Designing a minibinder for a CheW-like domain from Haloferacales

The chemical problem at this site is how to cover a largely hydrophobic surface assembled mostly from strands and loops. The target is a CheW-like domain-containing protein from Haloferacales, possibly just one domain of it. Its aliphatic side chains and prolines sit among amides, carboxylates and backbone groups, so a binder has to bury the greasy parts without stranding the polar ones.

Target sequence: MSEQSVDIDEGDTVAPESVIEFLEFRLDGNRYALELGRVGQVIWRPATTRVPNAPAGIYGSATVEGDVAVAVDTYAVVGCDRPFADPEDAYLVLLDRHDTPQLVGLLVEAVDGIERHHVDTVSPPDEGSAPLDDRWFRATIGDDETPDIHVFDSHQLLAAIHPLEAR

Starting binder, 71 residues: SEEERELKAIAQAYAALFWFLVKDPKIREKIEEAAGGIFSAQSPKLNERIFKILEENPDATFEEVLELVVQ

Computed backbone of the complex, before any changes:
């Protein structure tokens, strides 16, 4: 087995099925992720309209390429102690449209980028390992001895935004 | 005016939020009827109706605006 390296294709020898791609971001200084297949777009400094009386968990709306998206206040939904800051330095993480009938985006303060992780580093969530309630997560990237990256379940995030019921 | 433009943006945001948040088919049908037959995230007649409601009811809650739309 004299060579694993193909000099032209160095770094691309890992089969796609053995690697999962994630969008990595931060809330209140802690590391989180979404599977890249759950993400449509990421927009820096989104054009938002705040709705002060919106239901809990909703910041308002955003304009995206001529469409209107619901802008979710991710901090409020997941119960971060620190309130969401001004969107001037925020990112809007648009969810894939196959996950929702409308265009929905999560407001977060920082996006670290897209990272590839081998499936062996992705495990079911550990109870109590994240700084937020366990219900939000579907996986953990990393091991028990380093700061982990906690993978959100986008369906749990959407389900926490309650439907309106008119009387 | 600047205030009018801002309120129009808020009215558009309300319509998008109603489109996302209102699940009951009976309520959605009432919104569509009130909007002149077109209910979507970008419904100009719904936006105009919401704009007038917000002008006349600056302290209305989100749910109160919905109720006024469907009256």
């Amino acid at each position: 087995m004299s060579e694993q390296s193909v000099d032209i294709d160095e770094g691309d020898t890992v089969a796609p099925e053995s690697v999962i791609e994630f969008l990595e971001f931060r809330l209140d200084g802690n590391r989180y992720a979404l599977e890249l297949g759950r993400v449509g777009q990421v927009i820096w400094r989104p054009a938002t309209t705040r709705v002060p009386n919106a239901p809990a968990g909703i910041y308002g709306s955003a304009t995206v390429e001529g469409d209107v998206a619901v802008a979710v206040d991710t901090y409020a939904v997941v119960g971060c102690d620190r309130p969401f800051a001004d969107p001037e330095d925020a990112y809007l993480v648009l969810l894939d449209r196959h996950d929702t009938p409308q265009l929905v985006g999560l407001l977060v303060e920082a996006v670290d980028g897209i990272e590839r992780h081998h499936v062996d580093t992705v495990s079911p969530p550990d109870e109590g390992s994240a700084p937020l309630d366990d219900r939000w997560f579907r996986a953990t990237i990393g091991d028990d001895e380093t700061p982990d990256i906690h993978v959100f379940d986008s369906h749990q995030l959407l389900a926490a935004i309650h439907p309106l019921e008119a009387r | 005016s600047e205030e009018e433009r801002e309120l129009k943006a808020i009215a558009q945001a309300y319509a998008a939020l109603f489109w996302f948040l209102v699940k009951d088919p009976k309520i959605r049908e009432k919104i569509e009827e009130a909007a002149g037959g077109i209910f979507s995230a970008q419904s100009p007649k719904l936006n105009e109706r919401i704009f007038k409601i917000l002008e006349e009811n600056p302290d209305a809650t989100f749910e109160e605006v919905l109720e006024l739309v469907v009256q």

All structures and binding effects described here are computed predictions, and none has been measured.

At the start, binder helix 1 provides most of the interface. Its Leu17 lies against target Val51, Ile58 and Val70, and its Phe20 against target Val70, Gln102, Val104 and Ile161. Binder Leu21 shares a backbone hydrogen bond with target Leu164, which binder helix 4 also touches. Each variant is made from the running best and compared with it, and mutations carry forward only when the variant ranks better.

The first variant combines I10W and F20H in helix 1, and it ranks worse. Binder Ile10 only grazes target Thr49 and Arg50, whereas Trp10 reaches target Pro52. His20 hydrogen bonds to the backbone of target Val68 and Leu103 but gives up the phenyl ring's contacts with Val104 and Ile161. The new polar bonds may not repay the lost hydrophobic burial, though either mutation could be responsible.

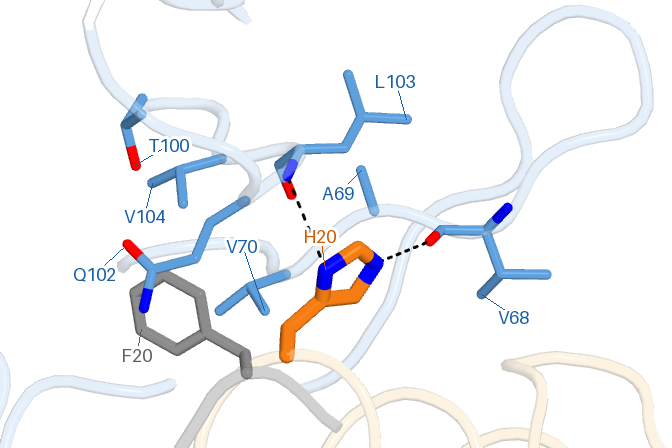
F20H, with the old side chain in gray, the new one in orange and target residues, including Val68, Val70, Gln102 and Leu103, in blue. In every panel, a dashed line is a polar contact in that particular model; the text goes by what most predictions agree on, which may be fewer bonds.

F18E with E63A is predicted to be severely damaging. Binder Phe18 in helix 1 and Glu63 in helix 4 both rest against target Leu164 beforehand, and the variant has no reliably modelled binding position. A carboxylate beside that leucine is a plausible cause, but the two effects cannot be separated.

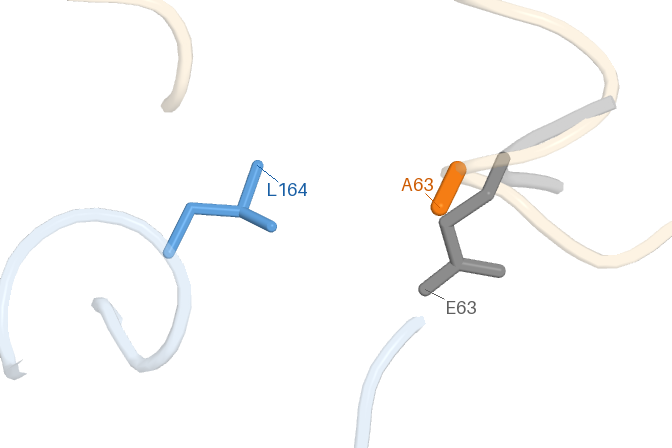
E63A beside target Leu164.

Pairing A13L with K23E ranks far worse. Binder Ala13 in helix 1 normally meets target Thr49, and the loop residue Lys23 meets target Pro163. The mutant complex is too uncertain to read contacts from. Leucine may crowd a space suited to a methyl group, or the charge reversal may be unwelcome on an acidic target.

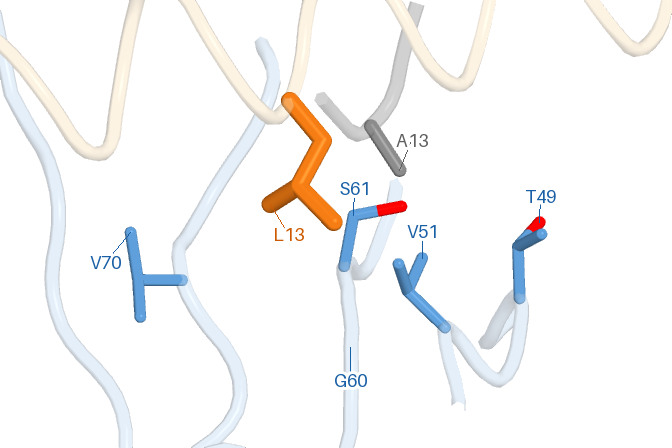
A13L among target Thr49, Val51, Gly60, Ser61 and Val70.

With F20Y and L21Y, the binder is predicted to bind more weakly. The original residues cover the hydrophobic patch around target Val70 and the loop residues Pro55 and Leu164. No trustworthy arrangement emerges for the tyrosines, so trouble accommodating their bulk or hydroxyls is only a guess.

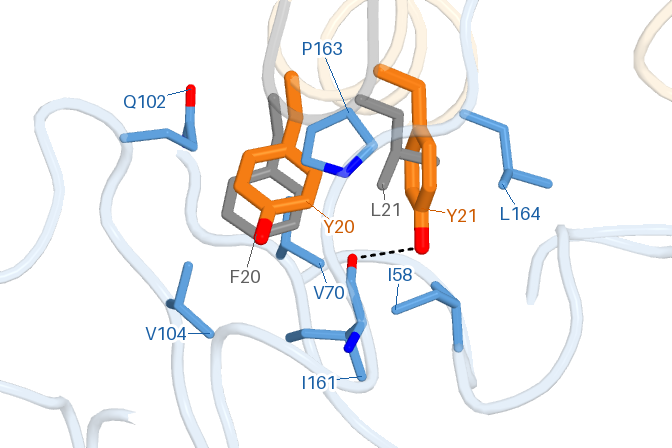
F20Y and L21Y with target residues including Ile58, Val70, Val104 and Leu164.

L21W alone ranks worse. Trp21 keeps target Pro55 and reaches Pro163 and Arg167, but loses both the packing and the backbone hydrogen bond with Leu164. Binder Phe18 and Val22 also let go of that leucine. The large indole seems to rearrange the target's C-terminal loop, at a cost that a new salt bridge from binder Glu63 to target Arg167 does not offset.

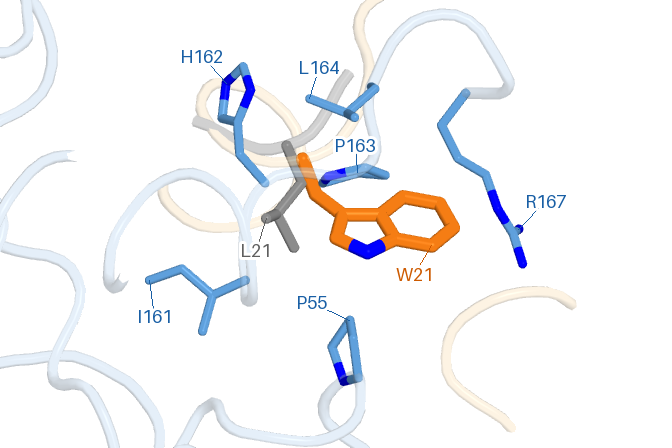
L21W near target Pro55, Pro163, Leu164 and Arg167.

The combination of Y14L and Q42R is predicted to be damaging. Leu14 touches target Val51 as the tyrosine does. In a binder loop, Arg42 forms a salt bridge with target Asp67, replacing the glutamine's hydrogen bonds to Gly66 and Asp67 and its contact with Val68. Farther away, target Leu164 loses binder Phe18, Val22 and the backbone bond from Leu21, which may outweigh the new ion pair.

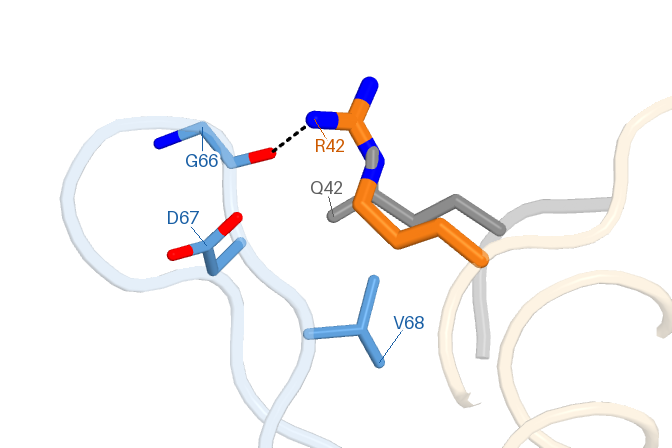
Q42R beside target Gly66, Asp67 and Val68.

E33R, in helix 2, ranks better and becomes the running best. Neither glutamate nor arginine holds a steady contact with the target here, although binder Ala41 now touches target Val68. A less negative binder might suit this acidic protein, but the contacts offer no direct explanation.

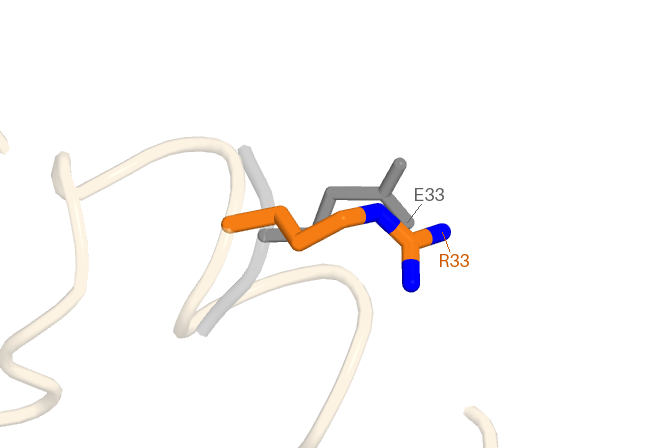
E33R, with no target residue near enough to be drawn.

Y14F, in helix 1, is predicted to bind much more weakly. The ring still sits on target Val51, yet binder Phe62 loses target Val51 and Asn53. Since only a hydroxyl has been removed, the tyrosine may help position helix 4 indirectly. Even a conservative substitution can alter contacts made by another helix.

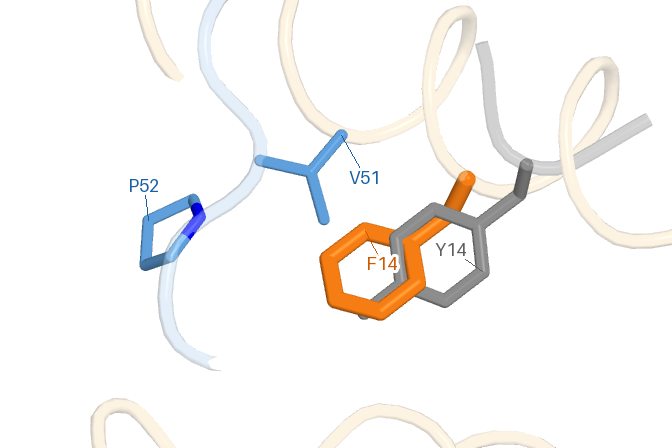
Y14F next to target Val51 and Pro52.

A41K together with F62I ranks far worse. Lys41 exchanges the alanine's contact with target Val68 for a salt bridge to Asp67. Ile62 retains target Pro55 and Leu164 but misses Val51, Asn53 and Ala54, while binder Ile10 and Tyr14 pick up target Pro52. Losing a broad ring across this loop is a likely cost, though the lysine may contribute.

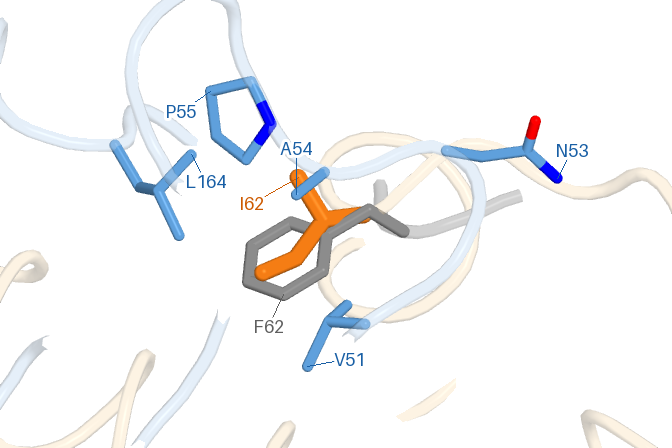
F62I with target Val51, Asn53, Ala54, Pro55 and Leu164.

F20V on its own is predicted to be highly damaging. In the running best, binder Phe20 spans target Ile58, Val70, Gln102 and Val104, while valine reaches only Val70 and Gln102. This patch appears to need a large nonpolar side chain, a reading that also fits the earlier variants carrying the more polar histidine and tyrosine.

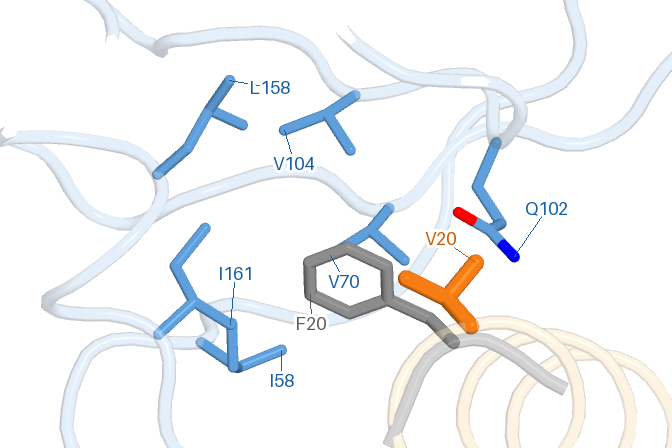
F20V among target Ile58, Val70, Gln102, Val104, Leu158 and Ile161.

The loop mutation A41V ranks worse. Valine touches target Val68 just as alanine does, but binder Ala16 loses its own contact with that residue. The branched side chain may hold helix 1 away from the strand, so adding hydrophobic bulk need not improve packing.

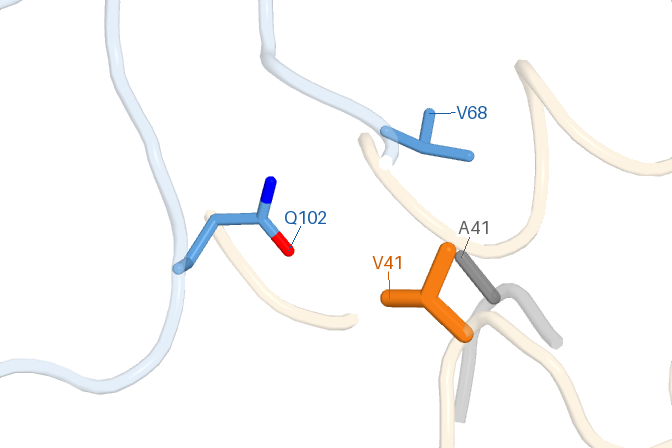
A41V near target Val68 and Gln102.

For L21S, the prediction is much weaker binding. Serine only brushes target Pro55 and Ile58, and the leucine's packing and backbone bond with Leu164 disappear. Binder Ala16 and Phe20 also lose target Val68 and Gln102, respectively. Serine has the same backbone groups, so the nonpolar side chain probably helps hold them in place for bonding.

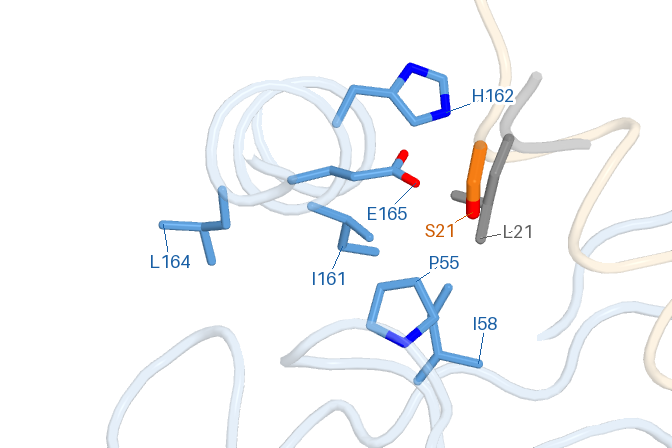
L21S with target residues including Pro55, Ile58 and Leu164.

A13L returns alongside L21D, and the pair ranks far worse. The original residues contact target Thr49, Pro55 and Leu164, but the variant cannot be placed on the target with any certainty. Burying aspartate at a leucine site should be costly. However, both variants containing A13L behave this way, so the aspartate cannot take sole blame.

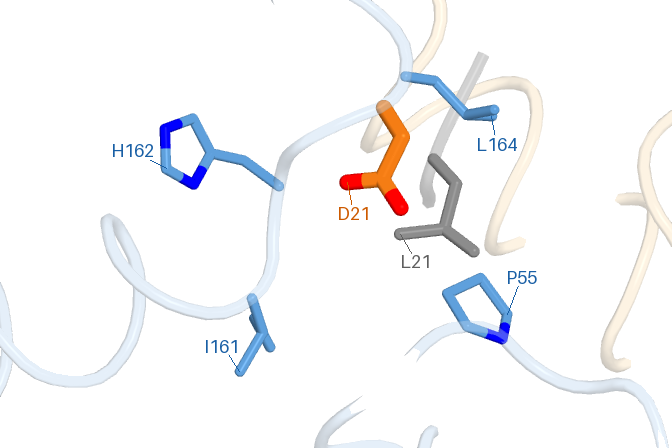
L21D near target Pro55, Ile161, His162 and Leu164.

Q42L is predicted to be advantageous, and it joins E33R in the running best. By this stage binder Gln42 only skims target Gly66, Asp67 and Val68, and leucine does likewise, while binder Ile10 loses contact with target Thr49. An amide without steady hydrogen bonds may be easy to spare, but the contacts do not account for the gain.

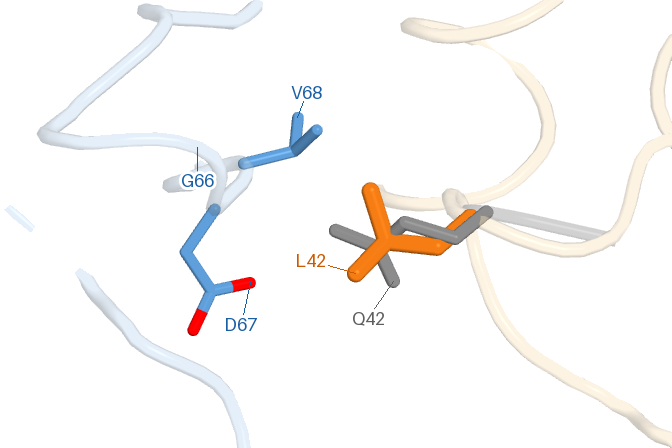
Q42L alongside target Gly66, Asp67 and Val68.

I10V plus Q12V ranks worse. The contacts hardly change: binder position 10 still grazes target Thr49 and Arg50, and position 12 still rests on target Val68. One possible cause lies within helix 1 itself, since valine is a poorer helix former than either residue it replaces.

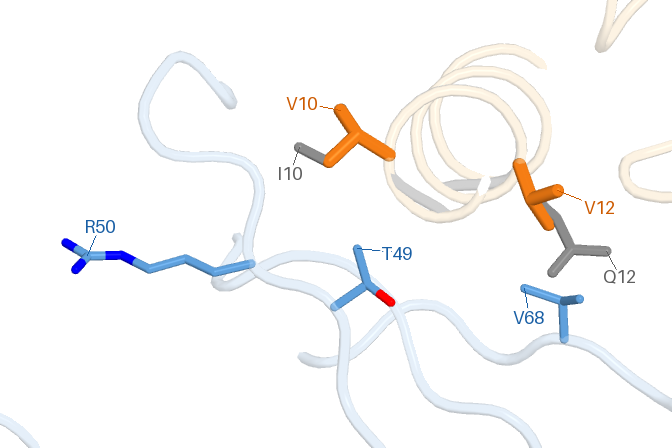
I10V and Q12V with target Thr49, Arg50 and Val68.

The variant with W19M and I27L is predicted to bind more tightly, so both mutations carry forward. Met19 in helix 1 preserves the tryptophan's contacts with target Pro101 and Gln102. Leu27 in helix 2 keeps target Ala166 and adds Glu165. A flexible side chain at the rim or fuller coverage of the C-terminal loop could help, but neither mutation is tested alone.

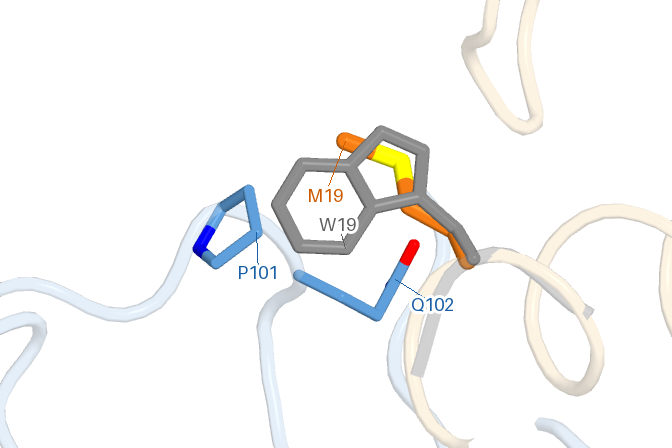
W19M beside target Pro101 and Gln102.

L21V is predicted to be damaging. Valine preserves the backbone bond to target Leu164 and touches that residue, but no longer reaches Pro55. Binder Phe18 loses target Leu164, and binder Leu27 loses Glu165 and Ala166. Although binder Leu17 gains target Ala54 and Gly60, the shorter side chain seems less able to bridge the two target loops.

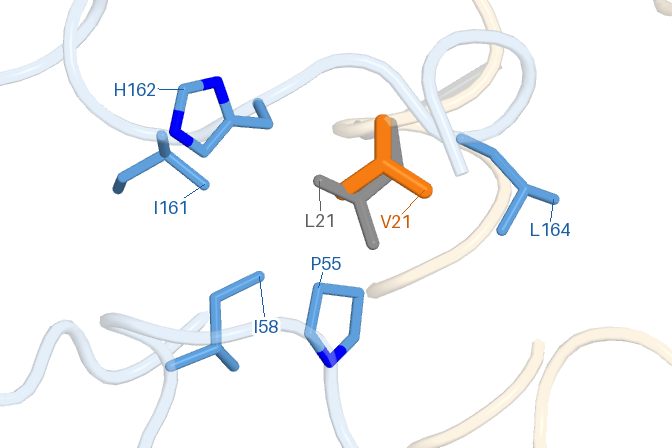
L21V among target Pro55, Ile58, Ile161, His162 and Leu164.

M19T with L21I ranks worse. Thr19 keeps target Gln102 but drops Pro101. Ile21 touches target Pro55, Ile58, Pro163 and Leu164, yet lacks the backbone hydrogen bond, and binder Phe18 and Val22 come away from Leu164. Both new residues branch at the beta carbon, which may distort the end of helix 1.

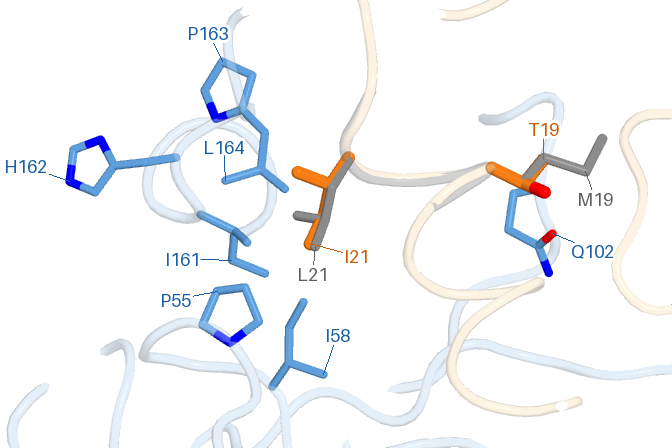
L21I and M19T with target residues including Pro55, Ile58, Gln102 and Leu164.

I38E combined with L66F ranks better, and both are kept. Binder loop position 38 has no lasting target contact before or after. In helix 4, Phe66 covers target Leu164 and Ala166, where the leucine of the running best touches only Leu164. Binder Met19, Lys23 and Ala41 lose target Pro101, Pro163 and Val68, respectively. The ring's wider reach plausibly compensates, though an indirect effect of Glu38 remains possible.

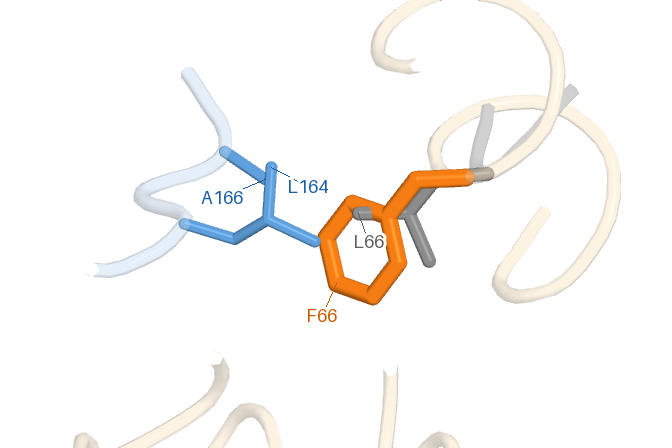
L66F next to target Leu164 and Ala166.

That variant is the best overall. It carries W19M, I27L, E33R, I38E, Q42L and L66F, ranks far better than the starting design, and has a confidently predicted interface.

Final binder sequence: SEEERELKAIAQAYAALFMFLVKDPKLREKIERAAGGEFSALSPKLNERIFKILEENPDATFEEVFELVVQ

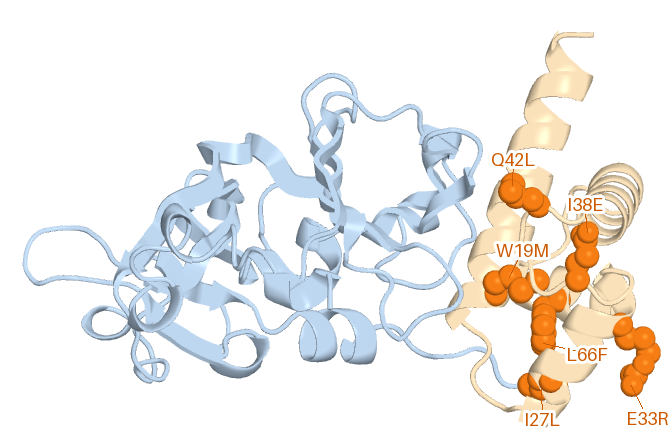
The whole final complex, with the target in pale blue, the binder in pale orange and side chains that differ from the start as orange spheres.

The predictions favor a binder that keeps the hydrophobic center of helix 1 intact. That means Leu17 over target Val51, Ile58 and Val70, and a large nonpolar ring at binder position 20 reaching Ile58, Val70, Val104, Leu158 and Ile161. At binder position 21 they favor leucine, which touches target Pro55 while its backbone bonds to Leu164. Tyrosine is preferred at binder position 14, with Phe62 lying across the target loop from Asn53 to Pro55.

Around that center, the best-ranked design surrounds target Leu164 with binder Phe18, Leu21, Val22, Phe62 and Phe66, and covers target Ala166 with Leu27 and Phe66. It also has Met19 and Leu42 at the rim and Arg33 away from the interface, although the support for Met19, Leu27 and Phe66 comes only from paired mutations.

The predictions argue against shrinking binder Phe20, resizing Leu21, removing the Tyr14 hydroxyl or enlarging Ala41. Less certainly, because these changes come in pairs, they also disfavor bulk at binder position 13, charges on the hydrophobic face and extra beta-branched residues in helix 1. New salt bridges do not rescue the variants that lose central packing, so the modelled priority is a close nonpolar fit that preserves the backbone hydrogen bond to target Leu164.